Engineer: The target is an 8-oxo-dGTP diphosphatase from Actinomycetes, paired with a 65-residue, two-helix minibinder.

Target sequence: MKEIHVVGAVFWREADPEADPAGTGAGKGAGREARRGAQILAAQRGPGKNMAGYWEFPGGKVEPGETPREALAREVREELLAEVEVGEFVGRGVYDYSFGRVILDAYLCRLEGQPRLTEHAQVRWLGADELMDVEWAPADLPILEELRRRLSAG

Starting binder: SKEEAEALVSSLLLKLISLQKKMAEARARIAEADEAAIKELGDLQDENKRMKALYKKKYAEMMAL

Structure prediction before any mutation:
């Protein structure tokens, strides 16, 4: 079976940290509940592609001669017209599609600047309670399972 | 308790992930069947066209005898 190595960017951002303007410097009690407002970026695949309409982490194939991190930076520049700081490895998803086995390696990323979509139909920032409001490409689902642990880790 | 609520929420998320995986598998099976059927129909239409042309030719040859 043909194996296709793919990288994906998990863009992580915090929701507005000032959900309670009356909060004190000593206690962040309301802040602990507000800290669960972390969001990740999901992108909807455009028409005319495999898995059109499904949601994914932005990214693409690792090309010959590229490291995974180089490929991810290139894909973000191409798909979002943005620069990225590629951080730690999040996890790996594997799924057997009819066109081959996709092996997705996902990395935490920081997005620099404002993204502009070049091929995705749309993007959404999803909070923890919204992660499953979209239908994910199957290869990306294991990454969500890994993120669940990080989002729920106290 | 808060721990019990957090465990339940985490468990439900895992179930939702599992459901989406099963939904994707089911959609793939439907698409595979549709692709195969579309190809089979096309092949049969081509054969029907060729056979019809042959039938008409041989019928005309028969009527000329």

What is the site like?

Analyst: Target helices contribute Ala128 to Leu131, Pro138, Leu141, Leu144, Glu145, Arg148 and Ser152. A loop runs from Met132 to Trp136, and strands supply Tyr54 and Tyr95. Every structure and binding outcome here is computed, not measured.

Engineer: Each trial mutates the baseline, the best binder so far. What about L13K and I17L, in the first helix?

Analyst: The starting binder has no reliable pose, so neither Leu13 nor Ile17 has known contacts. The pair is predicted to impair binding. The variant's placement is also uncertain, leaving the cause open.

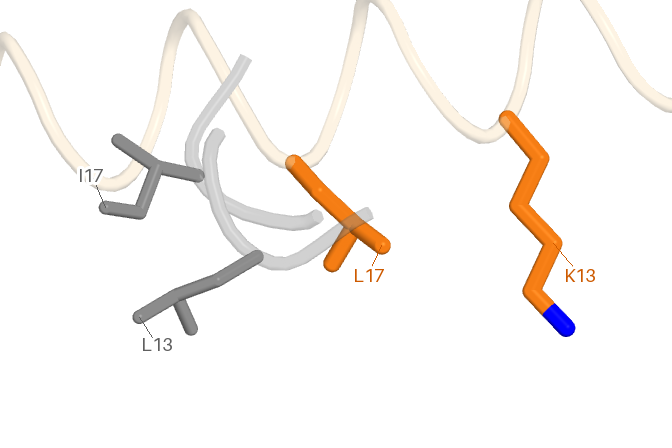
Binder mutations L13K and I17L, with the old binder overlaid on the new pose and no target residue near enough to draw; close-ups show old side chains gray, new ones orange and target residues blue. These views use one predicted model apiece and draw its polar contacts as dashes; the text counts only contacts that most of the models share.

Engineer: And L14K, Q20K and E25M, in that same helix?

Analyst: Their original contacts are likewise unknown. Together they are expected to reduce affinity, and no dependable pose explains why. The starting design stays.

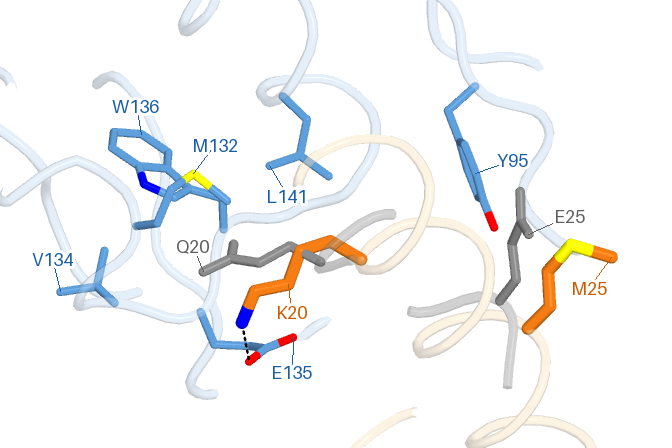
Q20K and E25M, with target residues including Tyr95, Met132 and Trp136.

Engineer: What do S10R and S11A do?

Analyst: These first-helix serines have no established partners. Replacing them is predicted to improve binding, giving a new baseline. A credible pose emerges, with Arg10 forming a salt bridge to target Glu145 and Ala11 making no steady contact. Charge pairing plausibly helps, though alanine may also stabilize the helix.

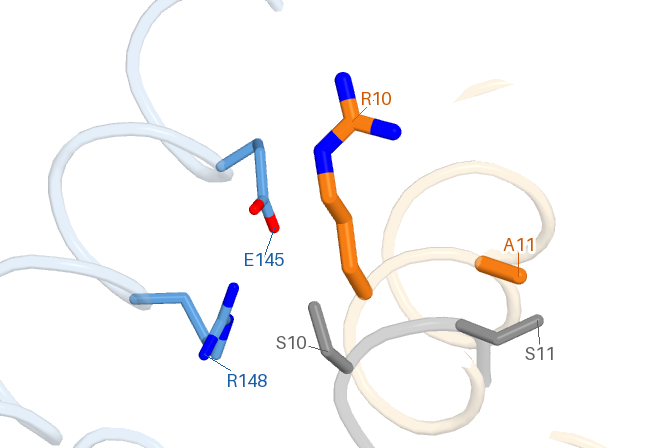
S10R and S11A, with target Glu145 and Arg148.

Engineer: Suppose R10Y follows?

Analyst: It removes the arginine paired with target Glu145, and is expected to reduce affinity. The pose becomes uncertain. Tyrosine cannot form that salt bridge, which may matter in this early design, so Arg10 stays.

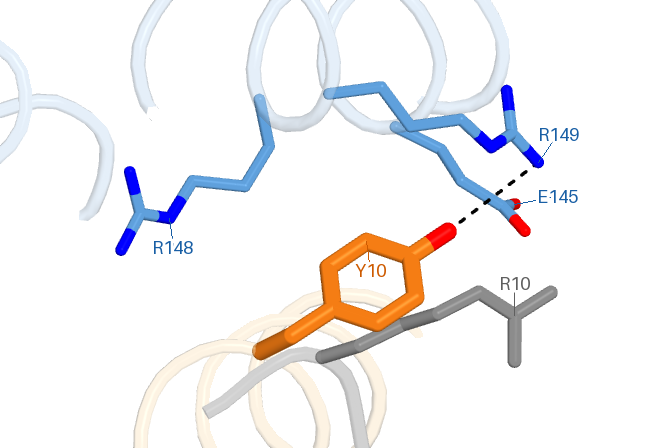
R10Y, with target Glu145, Arg148 and Arg149.

Engineer: How about M62K, in the second helix?

Analyst: Met62 only grazes target Ser152. Lysine there is predicted to impair binding, and the binder no longer settles convincingly. So faint a contact hardly explains that.

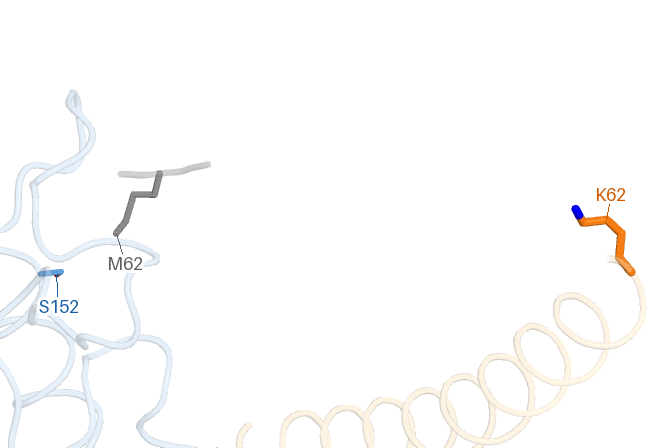
M62K near target Ser152, with the variant overlaid on the earlier pose.

Engineer: What about L13F with M62W?

Analyst: Leu13 rests against target Met132, Glu145 and Arg148, while Met62 brushes Ser152. This combination is expected to enhance affinity and is carried forward. Phe13 additionally reaches target Leu131 and Leu144, though Trp62 has no steady partner and binder Glu6 and Val9 lose target Arg148. The ring probably fills the hydrophobic patch more fully, but neither mutation is tested alone.

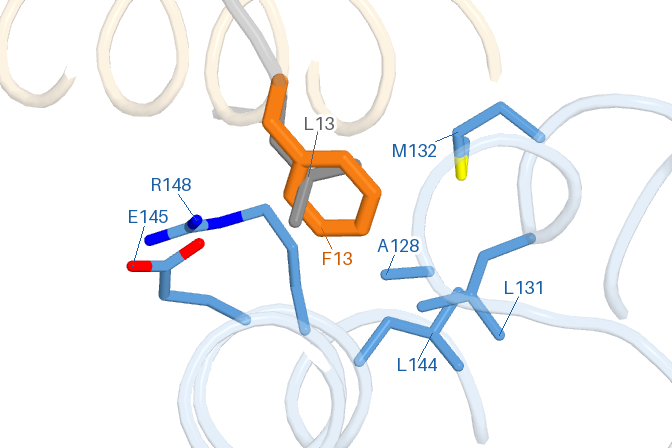
L13F, with target residues including Leu131, Met132 and Leu144.

Engineer: And A33G, in the loop between the binder's helices?

Analyst: Ala33 has no steady contact with the target. The mutation is predicted to improve binding greatly and joins the baseline. Gly33 makes none either, but binder Lys21 shifts from target Tyr95 to Leu141, and binder Lys56 hydrogen-bonds to the backbone of target Asp129. Glycine may permit a turn that seats the helices better; the contacts alone don't explain so large an effect.

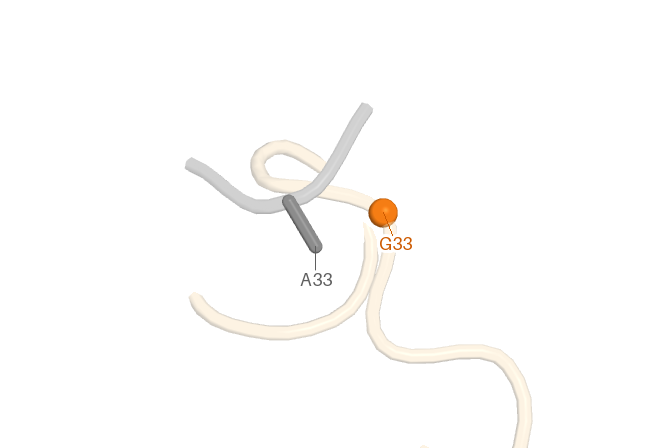
A33G, with no target residue close enough to draw.

Engineer: What happens with Y55N?

Analyst: Tyr55, in the second helix, hydrogen-bonds to the backbone of target Ala128 and lies against Asp129 and Arg148. Affinity is expected to be reduced, so tyrosine stays. Asn55 merely skims Asp129, and binder Trp62 loses a contact it has by now made with target Ser152. Asparagine is probably too short to replace the ring and its hydroxyl.

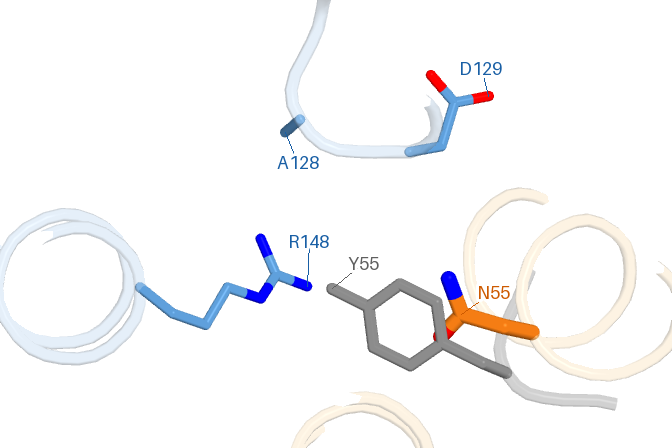
Y55N, with target Ala128, Asp129 and Arg148.

Engineer: How do F13V and L16F fare?

Analyst: Phe13 covers the patch around target Leu131 and Leu144, and Leu16 touches Met132. Predicted binding is about the same, so the baseline holds. Val13 gives up target Leu131 and Met132, while Phe16 touches Met132, Trp136 and Leu144. Bulk added one helical turn along may compensate for the bulk removed.

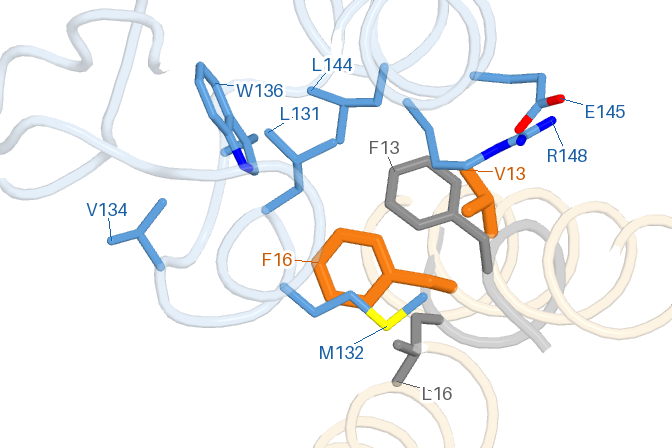
F13V and L16F, with target residues including Met132, Trp136 and Leu144.

Engineer: And F13D, I17V and W62Y together?

Analyst: Phe13 occupies that patch, Ile17 meets target Met132 and Leu141, and Trp62 meets Ser152. The set is predicted to impair binding severely and is dropped. No trustworthy pose remains. Aspartate among hydrophobic residues and beside target Glu145 is the likeliest cause, though the other mutations may contribute.

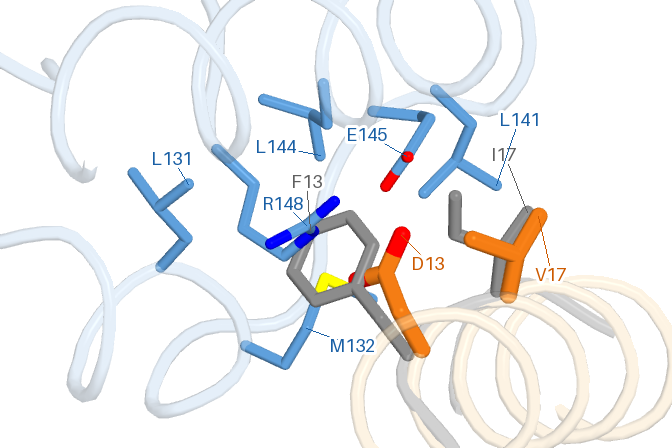
F13D and I17V, overlaid on the earlier pose, with target residues including Met132, Leu141 and Glu145.

Engineer: What of K21L, K22R and N48F?

Analyst: In the first helix, Lys21 leans on target Leu141. Neither Lys22 nor Asn48, in the second, steadily touches the target. These mutations are expected to enhance affinity and become the baseline. Leu21 nestles against target Tyr95, Pro138 and Leu141, Phe48 reaches Met132, and Arg22 stays unengaged. Binder Glu25 gains a hydrogen bond to target Tyr95, and binder Lys52 a salt bridge to target Asp133. Fuller hydrophobic coverage probably helps, but the credit cannot be divided.

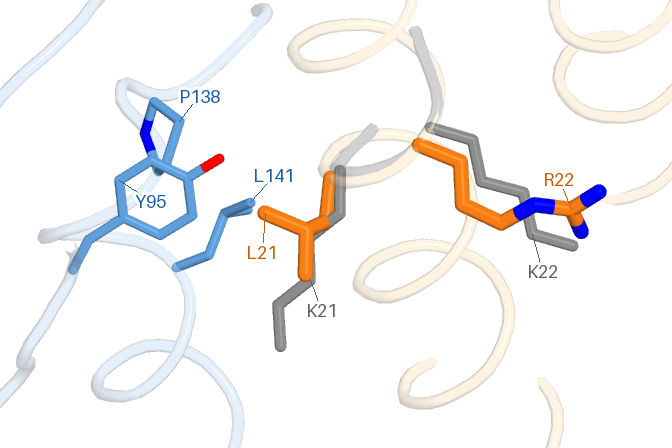
K21L and K22R, with target Tyr95, Pro138 and Leu141.

Engineer: What about R10Q with L21T?

Analyst: Arg10 pairs with target Glu145, and Leu21 sits among Tyr95, Pro138 and Leu141. Expected affinity hardly moves, and the baseline stands. Gln10 hydrogen-bonds to target Glu145 and Arg148, while Thr21 only grazes Tyr95 and Leu141. The new hydrogen bonds may offset the lost salt bridge and packing.

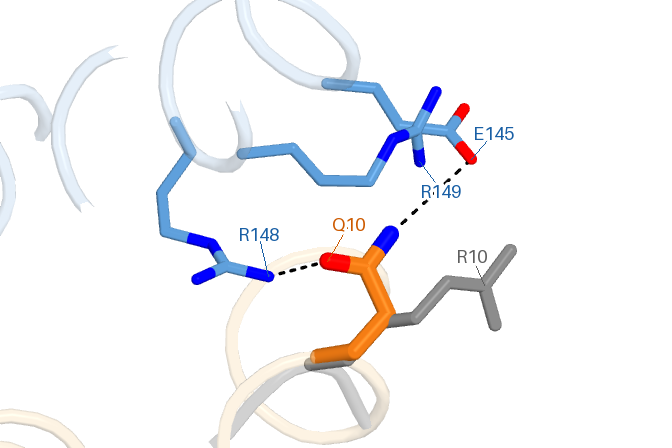
R10Q, with target Glu145, Arg148 and Arg149.

Engineer: And R10S with L14K?

Analyst: Both Arg10 and Leu14 touch target Glu145. No real change in binding is predicted, so neither mutation is kept. Ser10 hydrogen-bonds to target Arg148, and Lys14 takes over the salt bridge to Glu145. The positive charge apparently can come from either helical turn.

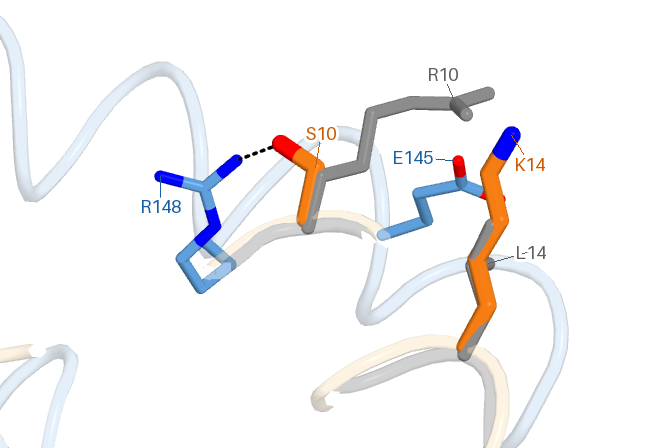
R10S and L14K, with target Glu145 and Arg148.

Engineer: How about I17L, R27K and M63F?

Analyst: Ile17 contacts target Met132 and Leu141, Arg27 forms a salt bridge with Glu135, and Met63 brushes Ser152. Affinity is expected to stay much the same, as does the baseline. Leu17 trades target Leu141 for Leu144, Lys27 retains the bridge, and Phe63 finds no steady partner. Preserving the chemistry at 17 and 27 probably accounts for this.

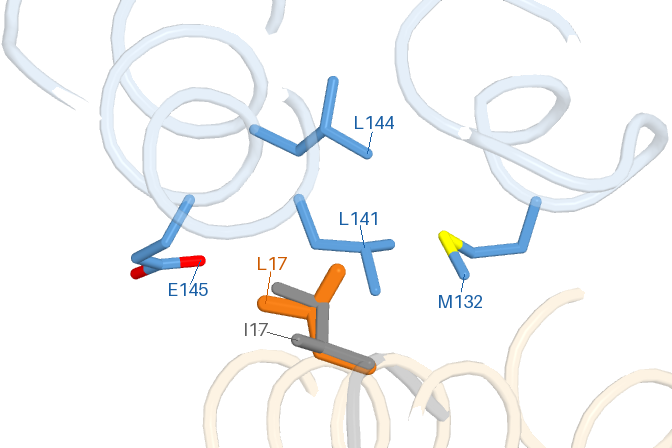
I17L, with target Met132, Leu141, Leu144 and Glu145.

Engineer: What do R10H and Y59F do?

Analyst: Arg10 bridges to target Glu145. Tyr59, in the second helix, lies on target Ala128 and Asp129 and hydrogen-bonds to Ser152. The pair leaves predicted binding essentially unchanged and is not adopted. His10 and Phe59 touch the same partners without the salt bridge or hydrogen bond, suggesting that neither is essential in this baseline.

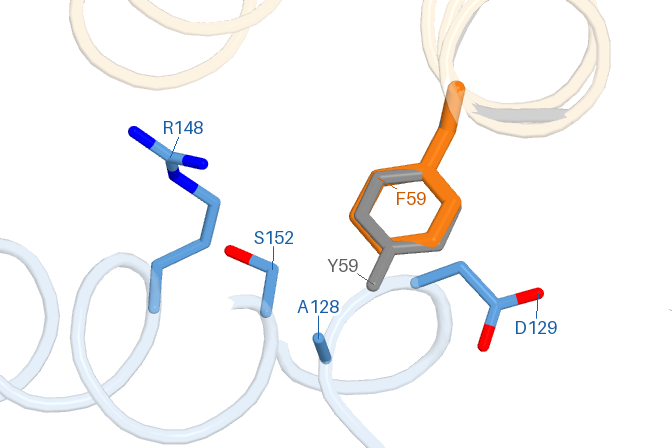
Y59F, with target Ala128, Asp129, Arg148 and Ser152.

Engineer: And Y55F with Y59P?

Analyst: Both tyrosines lie against target Asp129, with Tyr55 hydrogen-bonding to the Ala128 backbone and Tyr59 to Ser152. Changing them is predicted to impair binding. Phe55 keeps target Asp129 and Arg148 but loses the hydrogen bond, Pro59 has no steady contact, and binder Trp62 leaves target Ser152. Proline probably distorts the helix besides removing an aromatic ring, though the missing hydroxyl at 55 may also matter.

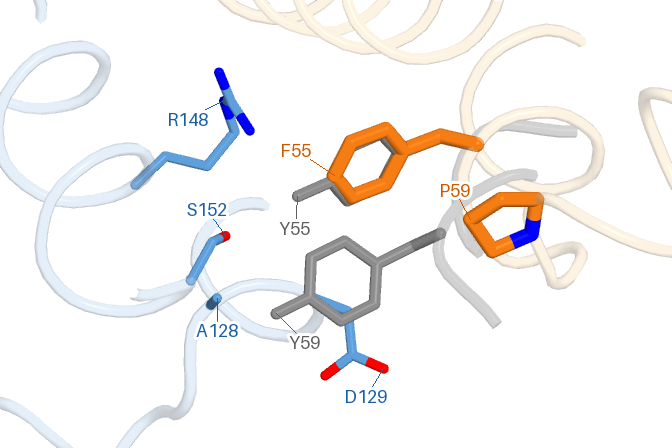
Y55F and Y59P, with target Ala128, Asp129, Arg148 and Ser152.

Engineer: Which design comes out best overall?

Analyst: The one carrying S10R, S11A, L13F, K21L, K22R, A33G, N48F and M62W. It has a confidently modelled interface and is expected to enhance affinity greatly over the start.

Final binder: SKEEAEALVRALFLKLISLQLRMAEARARIAEGDEAAIKELGDLQDEFKRMKALYKKKYAEWMAL

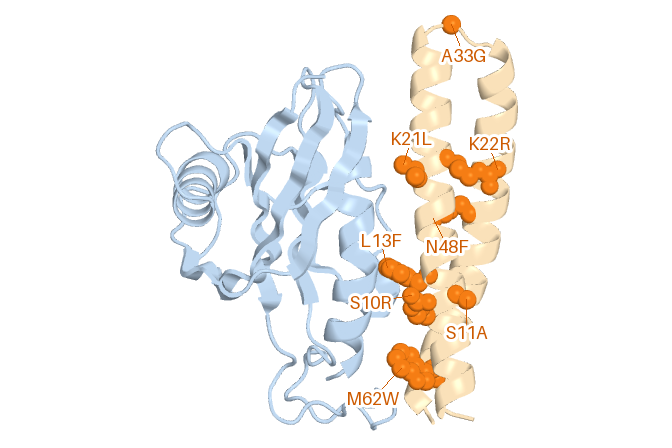
The final complex, with the target pale blue, the binder pale orange and side chains differing from the start as orange spheres.

Engineer: So what does this target want from a binder?

Analyst: The predictions favor hydrophobic side chains at binder positions 13, 16, 17 and 48, around target Met132 and the nearby leucines, with a large ring at 13 or 16. Leu21 extends that surface to target Tyr95 and Pro138, though threonine is tolerated alongside R10Q. On the second helix, they favor tyrosine at 55 and an aromatic ring at 59, over target Ala128 and Asp129, with glycine at 33 in the connecting loop.

Polar contacts surround this core. Binder Gln20 hydrogen-bonds to the backbone of target Val134 and Trp136, and positive side chains at binder 27, 52 and 56 meet target Glu135 and Asp133. A positive charge at binder 10 or 14 suits target Glu145, but appears dispensable once the interface is developed.

The predictions argue against a small polar residue at 55 and, in the early design, tyrosine at 10 or lysine at 62. Charge at 13 and proline at 59 also look best avoided, though both appear only alongside other mutations.